# A helical minibinder against antitoxin YezG

YezG is an antitoxin from Bacillus, and the sequence used here may represent a single domain of it.

Target sequence: MEMEPSNEVYQEILNTINEIIPVDWENVLLYAEILDDSREVYFFFNTNKQQEYIYSHDIPDIFEVSENIYDDLLINLQDSFKKLRDEFKINEQKAWTNLTLKIKNRNQFAIDFNYDDVLNSHYNTYQRMAIWEYENLGYLPEDEEDKEAVLNYLKNKDDN

The starting binder has 94 residues: SLDEEDRRIARILRRALEYIDELSDEIKELILAYALMRLRRERRKRGELSEEEIEEIIAEAVEYALRKFGVDDEDLIEEIAEEAIELFKRIRRR

This is the structural model for those sequences.
């Protein structure tokens, strides 16, 4: 179920994503996980010239952007998602633990909020990332432990 | 396993920062967010992090957060970073 967060927080998120990506981009697929003691935000984007998705944390290496500049912008993005989560708590809404944000053609966006208890998950953060990448991008990881986690997740999901 | 250690390190650092009254809650949260981000990136690059590497990340996180909030006193930044590292080490040894 999608929520209609405040226009101001959404604009802040979109502006920060646009600042982080150093080229004209077309589509973004973003994962945000915000917990009381942990924040993790990453995304994949593509461009008109390259349909294959680029991992956000590779931006400093691929585009020769300063790691310090990237880190500051990433922290700002994390803060925006924390602000969004805090708005849910203030409005007495159940607080999500993670979300998927999709932006298509720079102007069509959707947020899918997830309330699963990620702290008690059988999958660690890297395994959850691999699972998310498979479900959203179709990428099966090459690392054998991550691949096994994805395959296990899919088996258990189908059995339920 | 990999992320479990970084999350444990962040929890130990949180406990250490609670003993430093000079830091506002906002600064403590920024230190933790920056440290966890750096731990994850460096571990991805290197696999295992030495104690010295972790301590360097803590010091960098303290400096980042303090400067972000307008603290420019290098001696004060160093004192707080050293205190955070010492408290972190003491708590971690348990």
């Amino acid at each position: 179920m999608e929520m209609e967060p405040s226009n101001e927080v959404y604009q802040e998120i979109l502006n920060t994503i646009n600042e982080i990506i150093p080229v004209d981009w077309e589509n973004v697929l973003l994962y945000a996980e915000i917990l009381d003691d942990s924040r993790e935000v990453y995304f994949f984007f593509n461009t008109n010239k390259q349909q294959e998705y680029i991992y956000s944390h590779d931006i400093p290496d691929i585009f020769e952007v300063s790691e310090n500049i990237y880190d500051d912008l990433l922290i700002n993005l994390q803060d925006s998602f924390k602000k969004l989560r805090d708005e849910f708590k203030i409005n007495e809404q159940k607080a999500w633990t993670n979300l998927t944000l999709k932006i298509k053609n720079r102007n069509q966006f959707a947020i899918d909020f997830n309330y699963d208890d990620v702290l008690n998950s059988h999958y660690n953060t890297y395994q959850r990332m691999a699972i998310w990448e498979y479900e959203n991008l179709g990428y099966l990881p090459e690392d054998e432990e991550d691949k096994e986690a994805v395959l296990n997740y899919l088996k258990n999901k189908d059995d339920n | 396993s990999l992320d479990e250690e970084d999350r444990r390190i962040a929890r130990i650092l949180r406990r250490a920062l609670e003993y430093i009254d000079e830091l506002s809650d906002e600064i403590k949260e920024l230190i933790l967010a920056y440290a966890l981000m750096r731990l994850r990136r460096e571990r991805r690059k290197r696999g295992e992090l030495s104690e010295e590497e972790i301590e360097e990340i803590i010091a960098e996180a303290v400096e980042y957060a303090l400067r972000k909030f307008g603290v420019d006193d290098e001696d004060l930044i160093e004192e707080i970073a050293e205190e955070a590292i010492e408290l972190f080490k003491r708590i971690r040894r348990r």

The site on YezG includes an acidic helical face, where Glu67, Asp71 and Asp72 lie beside the nonpolar Leu74 and Ile75. It extends across the strand residues Ser38 to Glu40 and reaches another helix at Thr125 and Tyr126. Binder helix 2 supplies most of the starting contacts, supported by helices 1 and 3.

All structures and binding effects described here are computed predictions, and none is measured. Each trial edits the parent sequence, meaning the best binder so far, and is compared with it.

## Helix 1 and the basic face of helix 2

Trial 1 makes p.Arg11Lys in helix 1, where the arginine grazes target Asp37. The modelled interaction is essentially unchanged, and the parent sequence stays. The lysine finds no lasting partner, suggesting that this marginal contact contributes little.

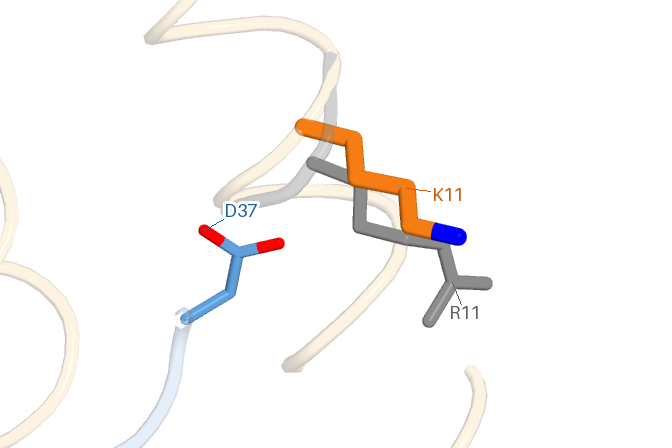
The p.Arg11Lys edit near target Asp37, with the old side chain in gray, the new one in orange and the target in blue. These views use one predicted model apiece and draw its polar contacts as dashes; only those that persist from model to model count as bonds in the text.

Trial 2 combines p.Arg38Lys + p.Glu42Lys in helix 2. Binder Arg38 only brushes target Asp71, and Glu42 has no stable contact. The pair is computed to be favorable, and both edits are carried forward. Lys38 forms salt bridges with target Glu67 and Asp71, while Lys42 remains unpaired. Either these bridges or the added positive charge facing an acidic target could explain the gain.

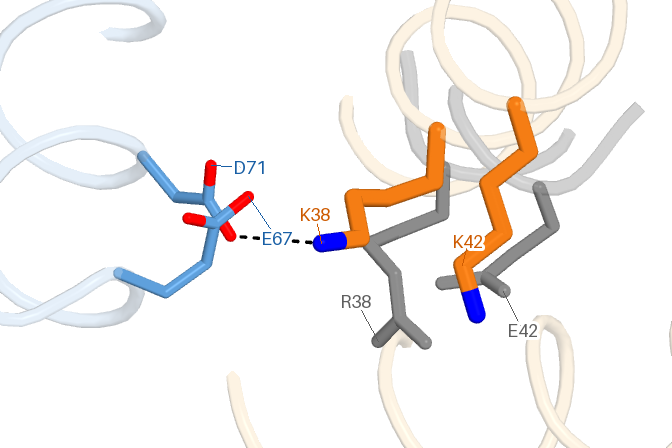
The edits p.Arg38Lys + p.Glu42Lys, with target Glu67 and Asp71.

Trial 3 tests p.Leu30Glu + p.Lys45Arg along the same helix. The leucine lightly touches target Ile75, and the lysine pairs with target Asp61. The modelled interaction gets much weaker, so neither edit is kept. Binder Glu30 sits near target Asp79, and Arg45 scarcely reaches Asp61. Elsewhere, binder Lys68 gains a hydrogen bond to target Asn76, while binder Arg40 loses its bond to the backbone of target Arg39. Repulsion between the acids and the lost salt bridge are both plausible costs.

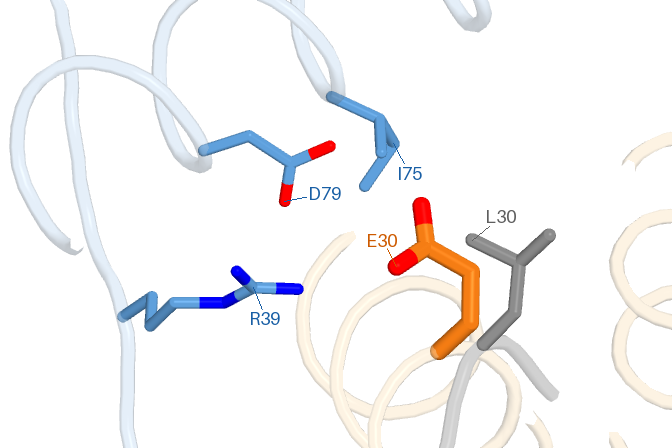
The p.Leu30Glu edit among target Arg39, Ile75 and Asp79.

Trial 4 introduces p.Arg44Lys. This helix 2 arginine hydrogen-bonds to target Tyr55, rests against Tyr126 and Met129, and forms a salt bridge with Glu133. The edit is computed to be about neutral and is not adopted. Lysine keeps the packing but loses the polar contacts, and the hydrogen bonds of binder Lys68 and Arg40 change as in trial 3. A long, positive side chain may be sufficient here.

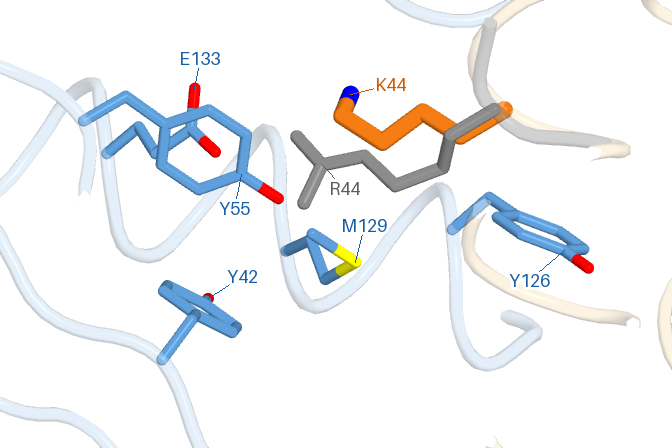
The p.Arg44Lys edit with target Tyr55, Tyr126, Met129 and Glu133.

Trial 5 makes p.Arg41Ile, replacing a helix 2 arginine that lies against target His57 and Tyr70 and pairs with Glu67 and Asp71. The modelled interaction gets stronger, and Ile41 joins the parent sequence. It retains only the His57 contact, but binder Lys38 now packs against target Asp71, and binder Arg44 against target Tyr55. With Lys38 already serving the same acids, the arginine's charge may be redundant, and a compact nonpolar residue may let its neighbors settle closer.

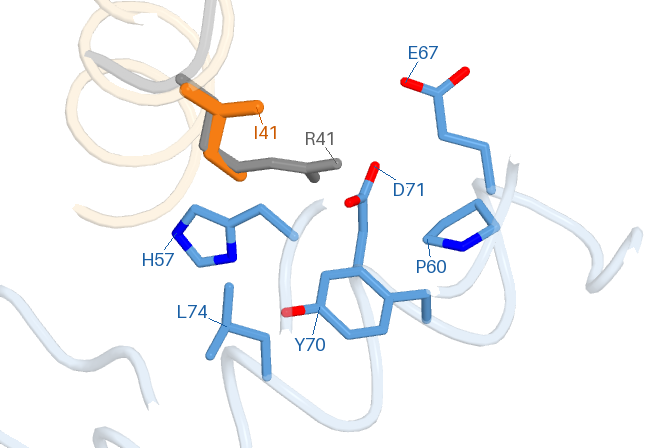
The p.Arg41Ile edit surrounded by target His57, Glu67, Tyr70 and Asp71.

Trial 6 tests p.Arg40Phe next door, where arginine hydrogen-bonds to target Ser38 and forms a salt bridge with target Glu40. Predicted binding hardly moves, and the parent sequence stands. The ring packs against target Glu40, Tyr42, His57, Thr125, Tyr126 and Met129. Binder Arg14 gains a salt bridge to target Asp37, while binder Arg44 loses its hydrogen bond to target Tyr55. Broad packing appears to offset the lost polar contacts.

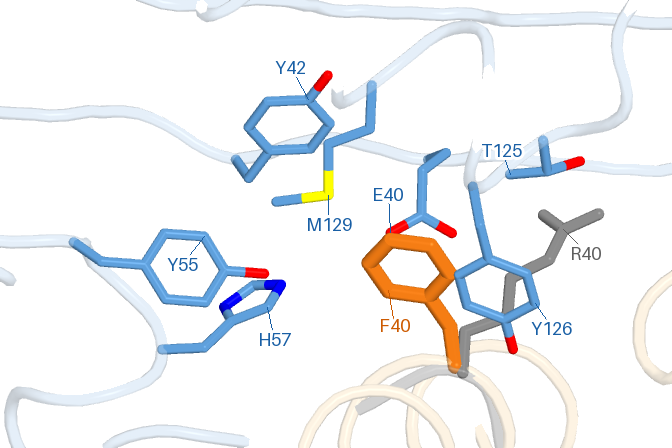
The p.Arg40Phe edit with target Glu40, Tyr42, His57 and Tyr126.

## Helix 4 and the contacts around helix 2

Trial 7 places p.Ala84Leu in helix 4, at a position with no persistent target contact. The computed effect is negligible, and alanine is retained. Leucine does not engage the target either, which probably explains the indifference.

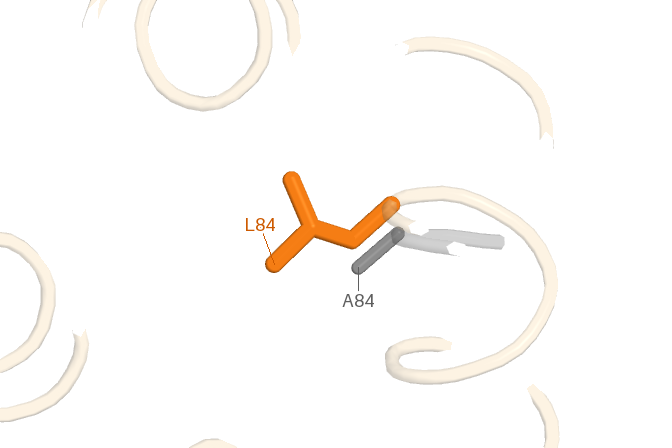
The p.Ala84Leu edit, with no target residue near enough to be drawn.

Trial 8 joins p.Lys38Thr + p.Arg40Ile. The lysine bridges target Glu67 and Asp71, and the arginine engages target Ser38 and Glu40. This combination is computed to be strongly unfavorable and is discarded. The binder cannot be placed reliably on the target, so its new contacts are unknown. Short, uncharged side chains cannot form the former salt bridges, which is a likely cause, although the share of each edit is unresolved.

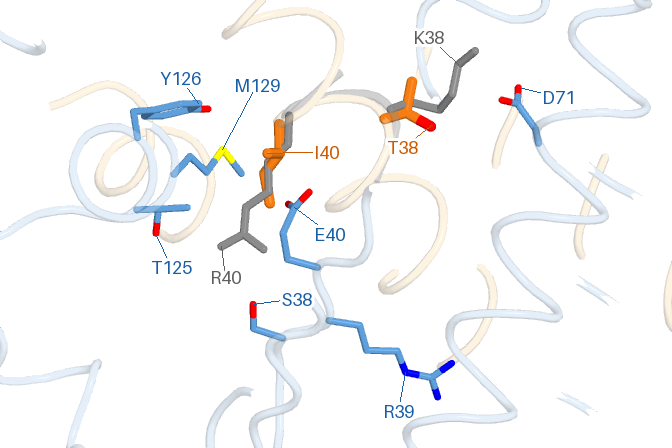
The p.Lys38Thr + p.Arg40Ile variant laid onto the parent's pose, with target Ser38, Glu40 and Asp71.

Trial 9 pairs p.Ile41Leu + p.Tyr64Trp. The isoleucine touches target His57, while the helix 3 tyrosine hydrogen-bonds to target Asp72 and lies against both Asp72 and Ile75. A much weaker modelled interaction results, leaving the parent sequence in place. Leucine still meets His57, and tryptophan keeps the hydrogen bond and the Ile75 contact. However, binder Tyr34 loses its hydrogen bond to target Asp71 and its packing against Ile75, so the cost may partly come from disturbing an unedited residue.

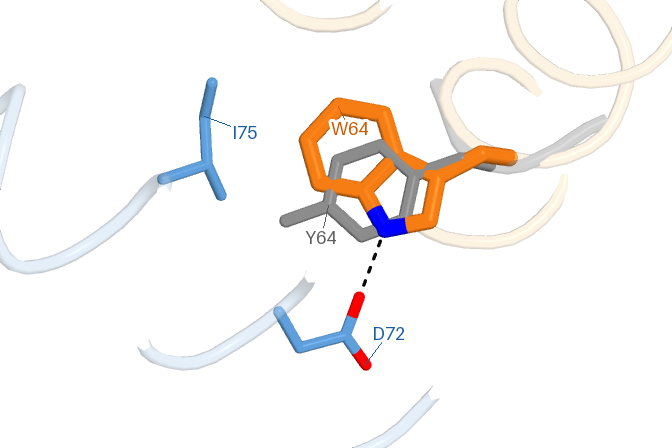
The p.Tyr64Trp edit beside target Asp72 and Ile75.

Trial 10 makes p.Asp6Leu + p.Arg44Met. The helix 1 aspartate hydrogen-bonds to target Tyr126, and the arginine engages target Tyr55, Met129 and Glu133. The pair is computed to be unfavorable and is dropped. Leucine has no stable contact, while methionine packs against target Glu40, Tyr42, Thr125, Tyr126 and Met129. Binder Asp3 and Met37 gain contacts with target Arg128 and Gln78, respectively, but binder Tyr34 loses its packing against target Ile75, and binder Arg40 its bond to target Ser38. The new packing apparently fails to repay the polar losses.

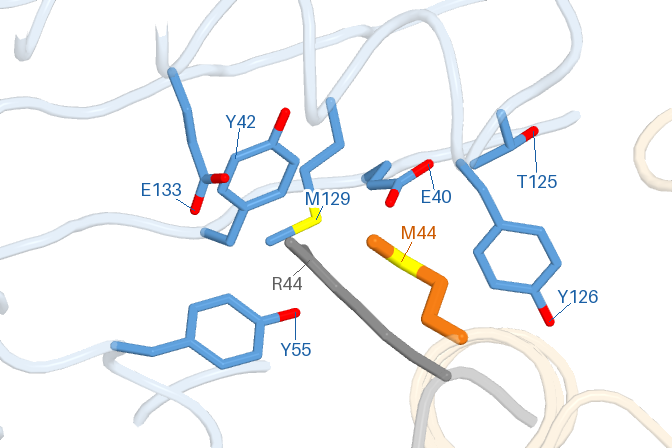
The p.Arg44Met edit with target Tyr55, Tyr126, Met129 and Glu133.

Trial 11 tests p.Leu30Met + p.Lys38Arg. The leucine skims target Ile75, and the lysine pairs with target Glu67 and Asp71. The modelled interaction gets far weaker, and both edits are rejected. Methionine and arginine make essentially the same contacts as the residues they replace, so the contacts do not explain this result.

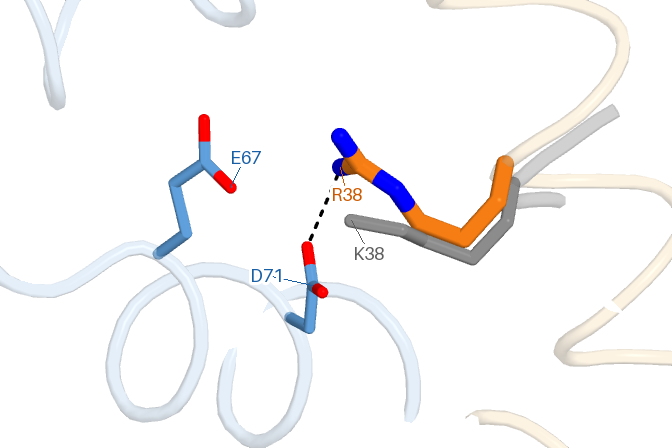
The p.Lys38Arg edit facing target Glu67 and Asp71.

Trial 12 reverses a charge with p.Arg40Glu, at the arginine that engages target Ser38 and Glu40. The reversal is computed to be unfavorable, so arginine stays. The new glutamate lies against target Glu40, with neither the hydrogen bond nor the salt bridge. Since uncharged phenylalanine is tolerated here, the likely problem is repulsion without broad packing to compensate.

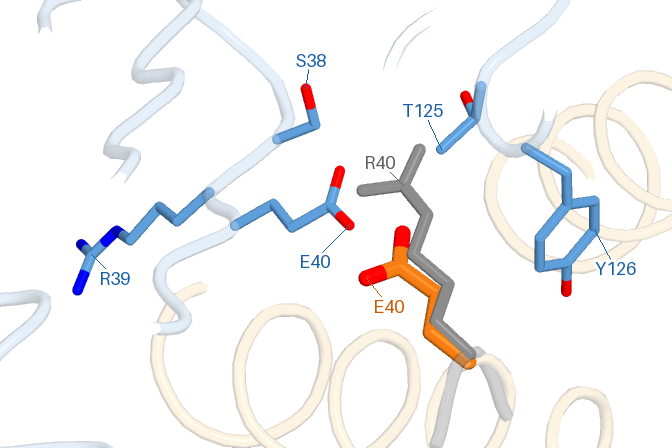
The p.Arg40Glu edit near target Ser38, Arg39 and Glu40.

## The surfaces around target Tyr126 and His57

Trial 13 introduces p.Leu2Tyr at the start of helix 1, where leucine makes glancing contact with target Tyr126. The modelled interaction gets stronger, and this variant becomes the parent sequence. The tyrosine's own contact is just as slight. Binder Arg7 gains a hydrogen bond to target Thr125, while binder Arg44 loses its packing against target Tyr55. A small adjustment of helix 1 may be responsible, but the direct contact offers no explanation.

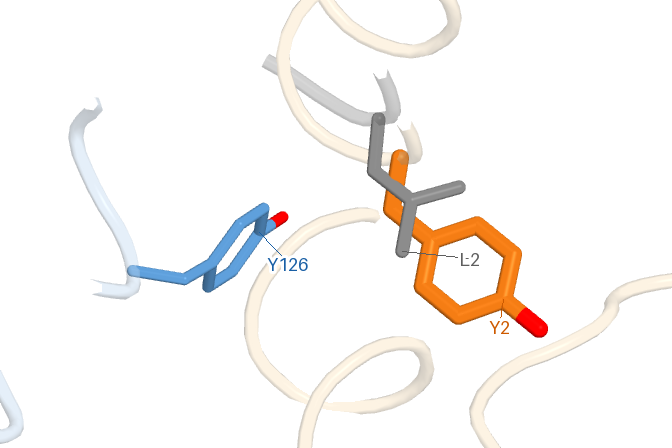
The p.Leu2Tyr edit beside target Tyr126.

Trial 14 combines p.Ala33Ile + p.Arg40Phe in helix 2. The alanine just reaches target Ile75, and the arginine contacts target Ser38, Glu40 and Tyr126. Together the edits are computed to be highly unfavorable, and neither is retained. Isoleucine brushes target Arg39 and Gln78, while phenylalanine packs as in trial 6. Binder Arg7 and Arg44 lose their hydrogen bonds to target Thr125 and Tyr55, respectively. Added bulk at position 33 is a reasonable suspect, although the neutral result for Phe40 alone comes from a parent sequence without Tyr2.

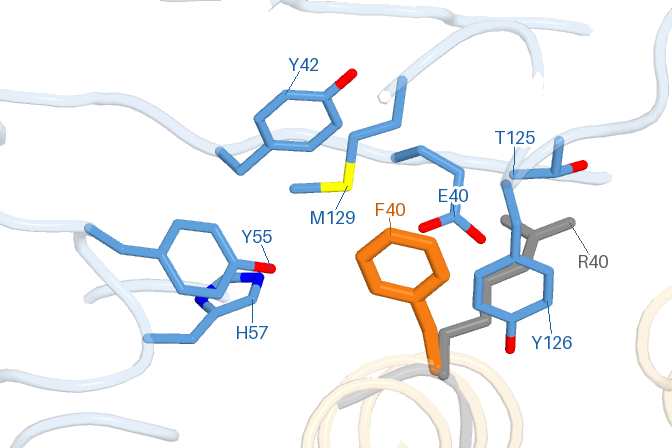
The p.Arg40Phe edit among target Glu40, Tyr42, Thr125 and Tyr126.

Trial 15 makes p.Ile41Leu alone, at the contact with target His57. The modelled interaction gets weaker, and isoleucine is kept. Leucine touches target Leu74 as well as His57, but binder Lys38 loses its salt bridge to target Glu67 and its packing against Asp71. Binder Tyr34 also loses contact with target Ile75. Because the side chains are isomers, their branching seems to matter through its effect on neighbors.

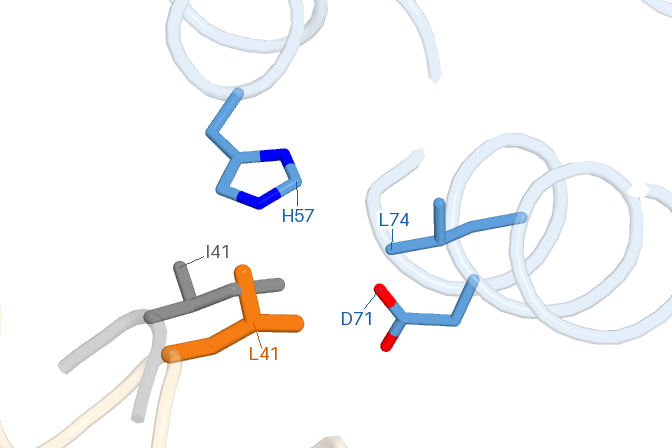
The p.Ile41Leu edit with target His57, Asp71 and Leu74.

## The flanking helices 1 and 3

Trial 16 tests p.Arg14Lys in helix 1, where arginine is in faint contact with target Asp37. Computed binding is about level, and the edit is not carried forward. Lysine holds no consistent contact, again suggesting that light contact with this target loop matters little.

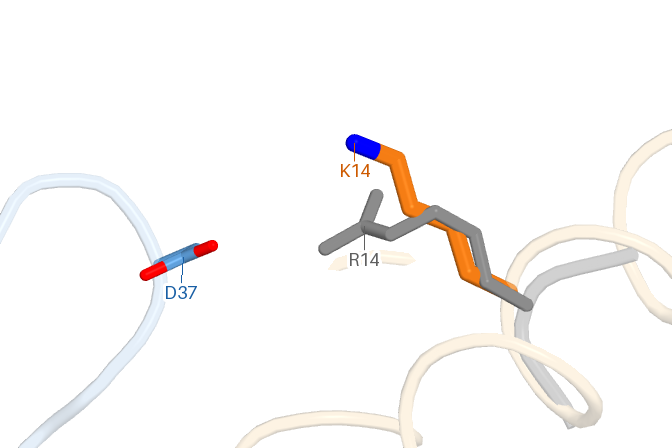
The p.Arg14Lys edit near target Asp37.

Trial 17 shortens a helix 3 side chain with p.Glu53Asp, where glutamate has no regular target partner. There is no appreciable change in the modelled interaction, and the parent sequence remains. Aspartate is likewise unengaged. Binder Arg7 loses its hydrogen bond to target Thr125, which cautions against crediting that bond for the outcome of trial 13.

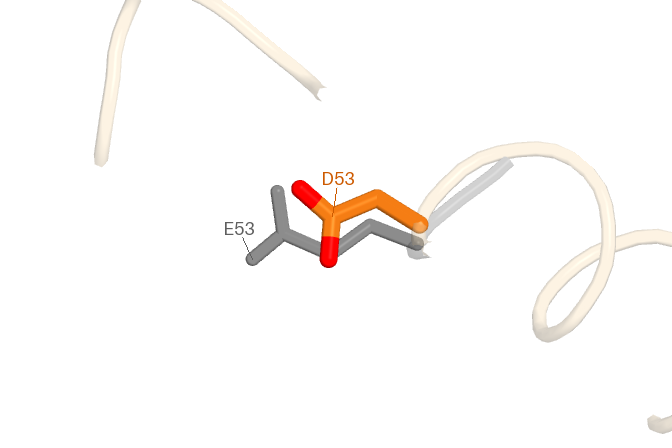
The p.Glu53Asp edit, with no target residue close enough to appear.

Trial 18 makes p.Tyr64Trp alone, replacing the tyrosine that hydrogen-bonds to target Asp72 and rests against Asp72 and Ile75. The edit is computed to be strongly unfavorable and is set aside. Tryptophan retains only the Ile75 contact. Trial 9 also fares poorly despite keeping the hydrogen bond, so the shared problem may be the fit of the larger ring, which loses the packing against Asp72 in both cases.

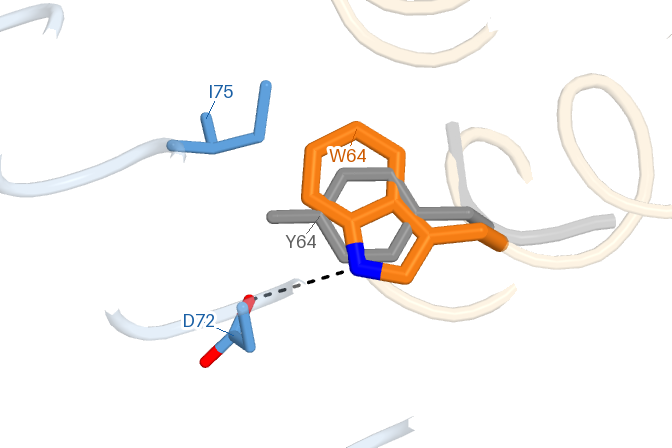
The p.Tyr64Trp edit with target Asp72 and Ile75.

## What YezG wants from a binder

The best design comes from trial 13 and carries p.Leu2Tyr + p.Arg38Lys + p.Arg41Ile + p.Glu42Lys. Its modelled interaction is much stronger than that of the starting binder, and its interface is predicted with confidence.

Final sequence: SYDEEDRRIARILRRALEYIDELSDEIKELILAYALMKLRIKRRKRGELSEEEIEEIIAEAVEYALRKFGVDDEDLIEEIAEEAIELFKRIRRR

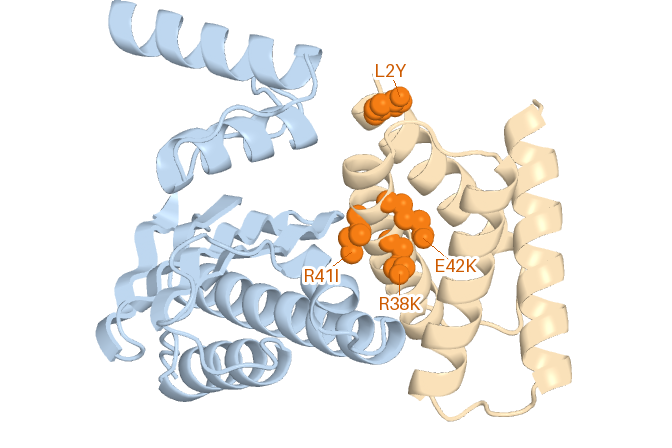
The whole final complex, with the target in pale blue, the binder in pale orange and side chains that differ from the start as orange spheres.

The predictions favor a helix 2 that presents long, positive side chains to the target's acids. Binder Lys38 meets target Glu67 and Asp71, while binder Arg40, Arg44 and Lys45 meet target Glu40, Glu133 and Asp61, respectively. Phenylalanine at 40 and lysine at 44 are each tolerated alone, without predicted gain.

Among these charges, the predictions favor closely fitting uncharged residues, notably binder Ile41 against target His57 and binder Tyr64 against target Asp72 and Ile75. Binder Tyr34 and Met37 also cover target Asp71 and Ile75, though neither is tested by an edit. On helix 1, Asp3 and Asp6 hydrogen-bond to target Thr125 and Tyr126, and tyrosine is preferred to leucine at binder position 2.

The clearest binder choices to avoid, by these predictions, are glutamate at 40, leucine at 41 and tryptophan at 64. Changing Leu30, enlarging Ala33, replacing Lys38 or Lys45, and making positions 6 and 44 nonpolar also look unfavorable, but that evidence comes only from paired edits.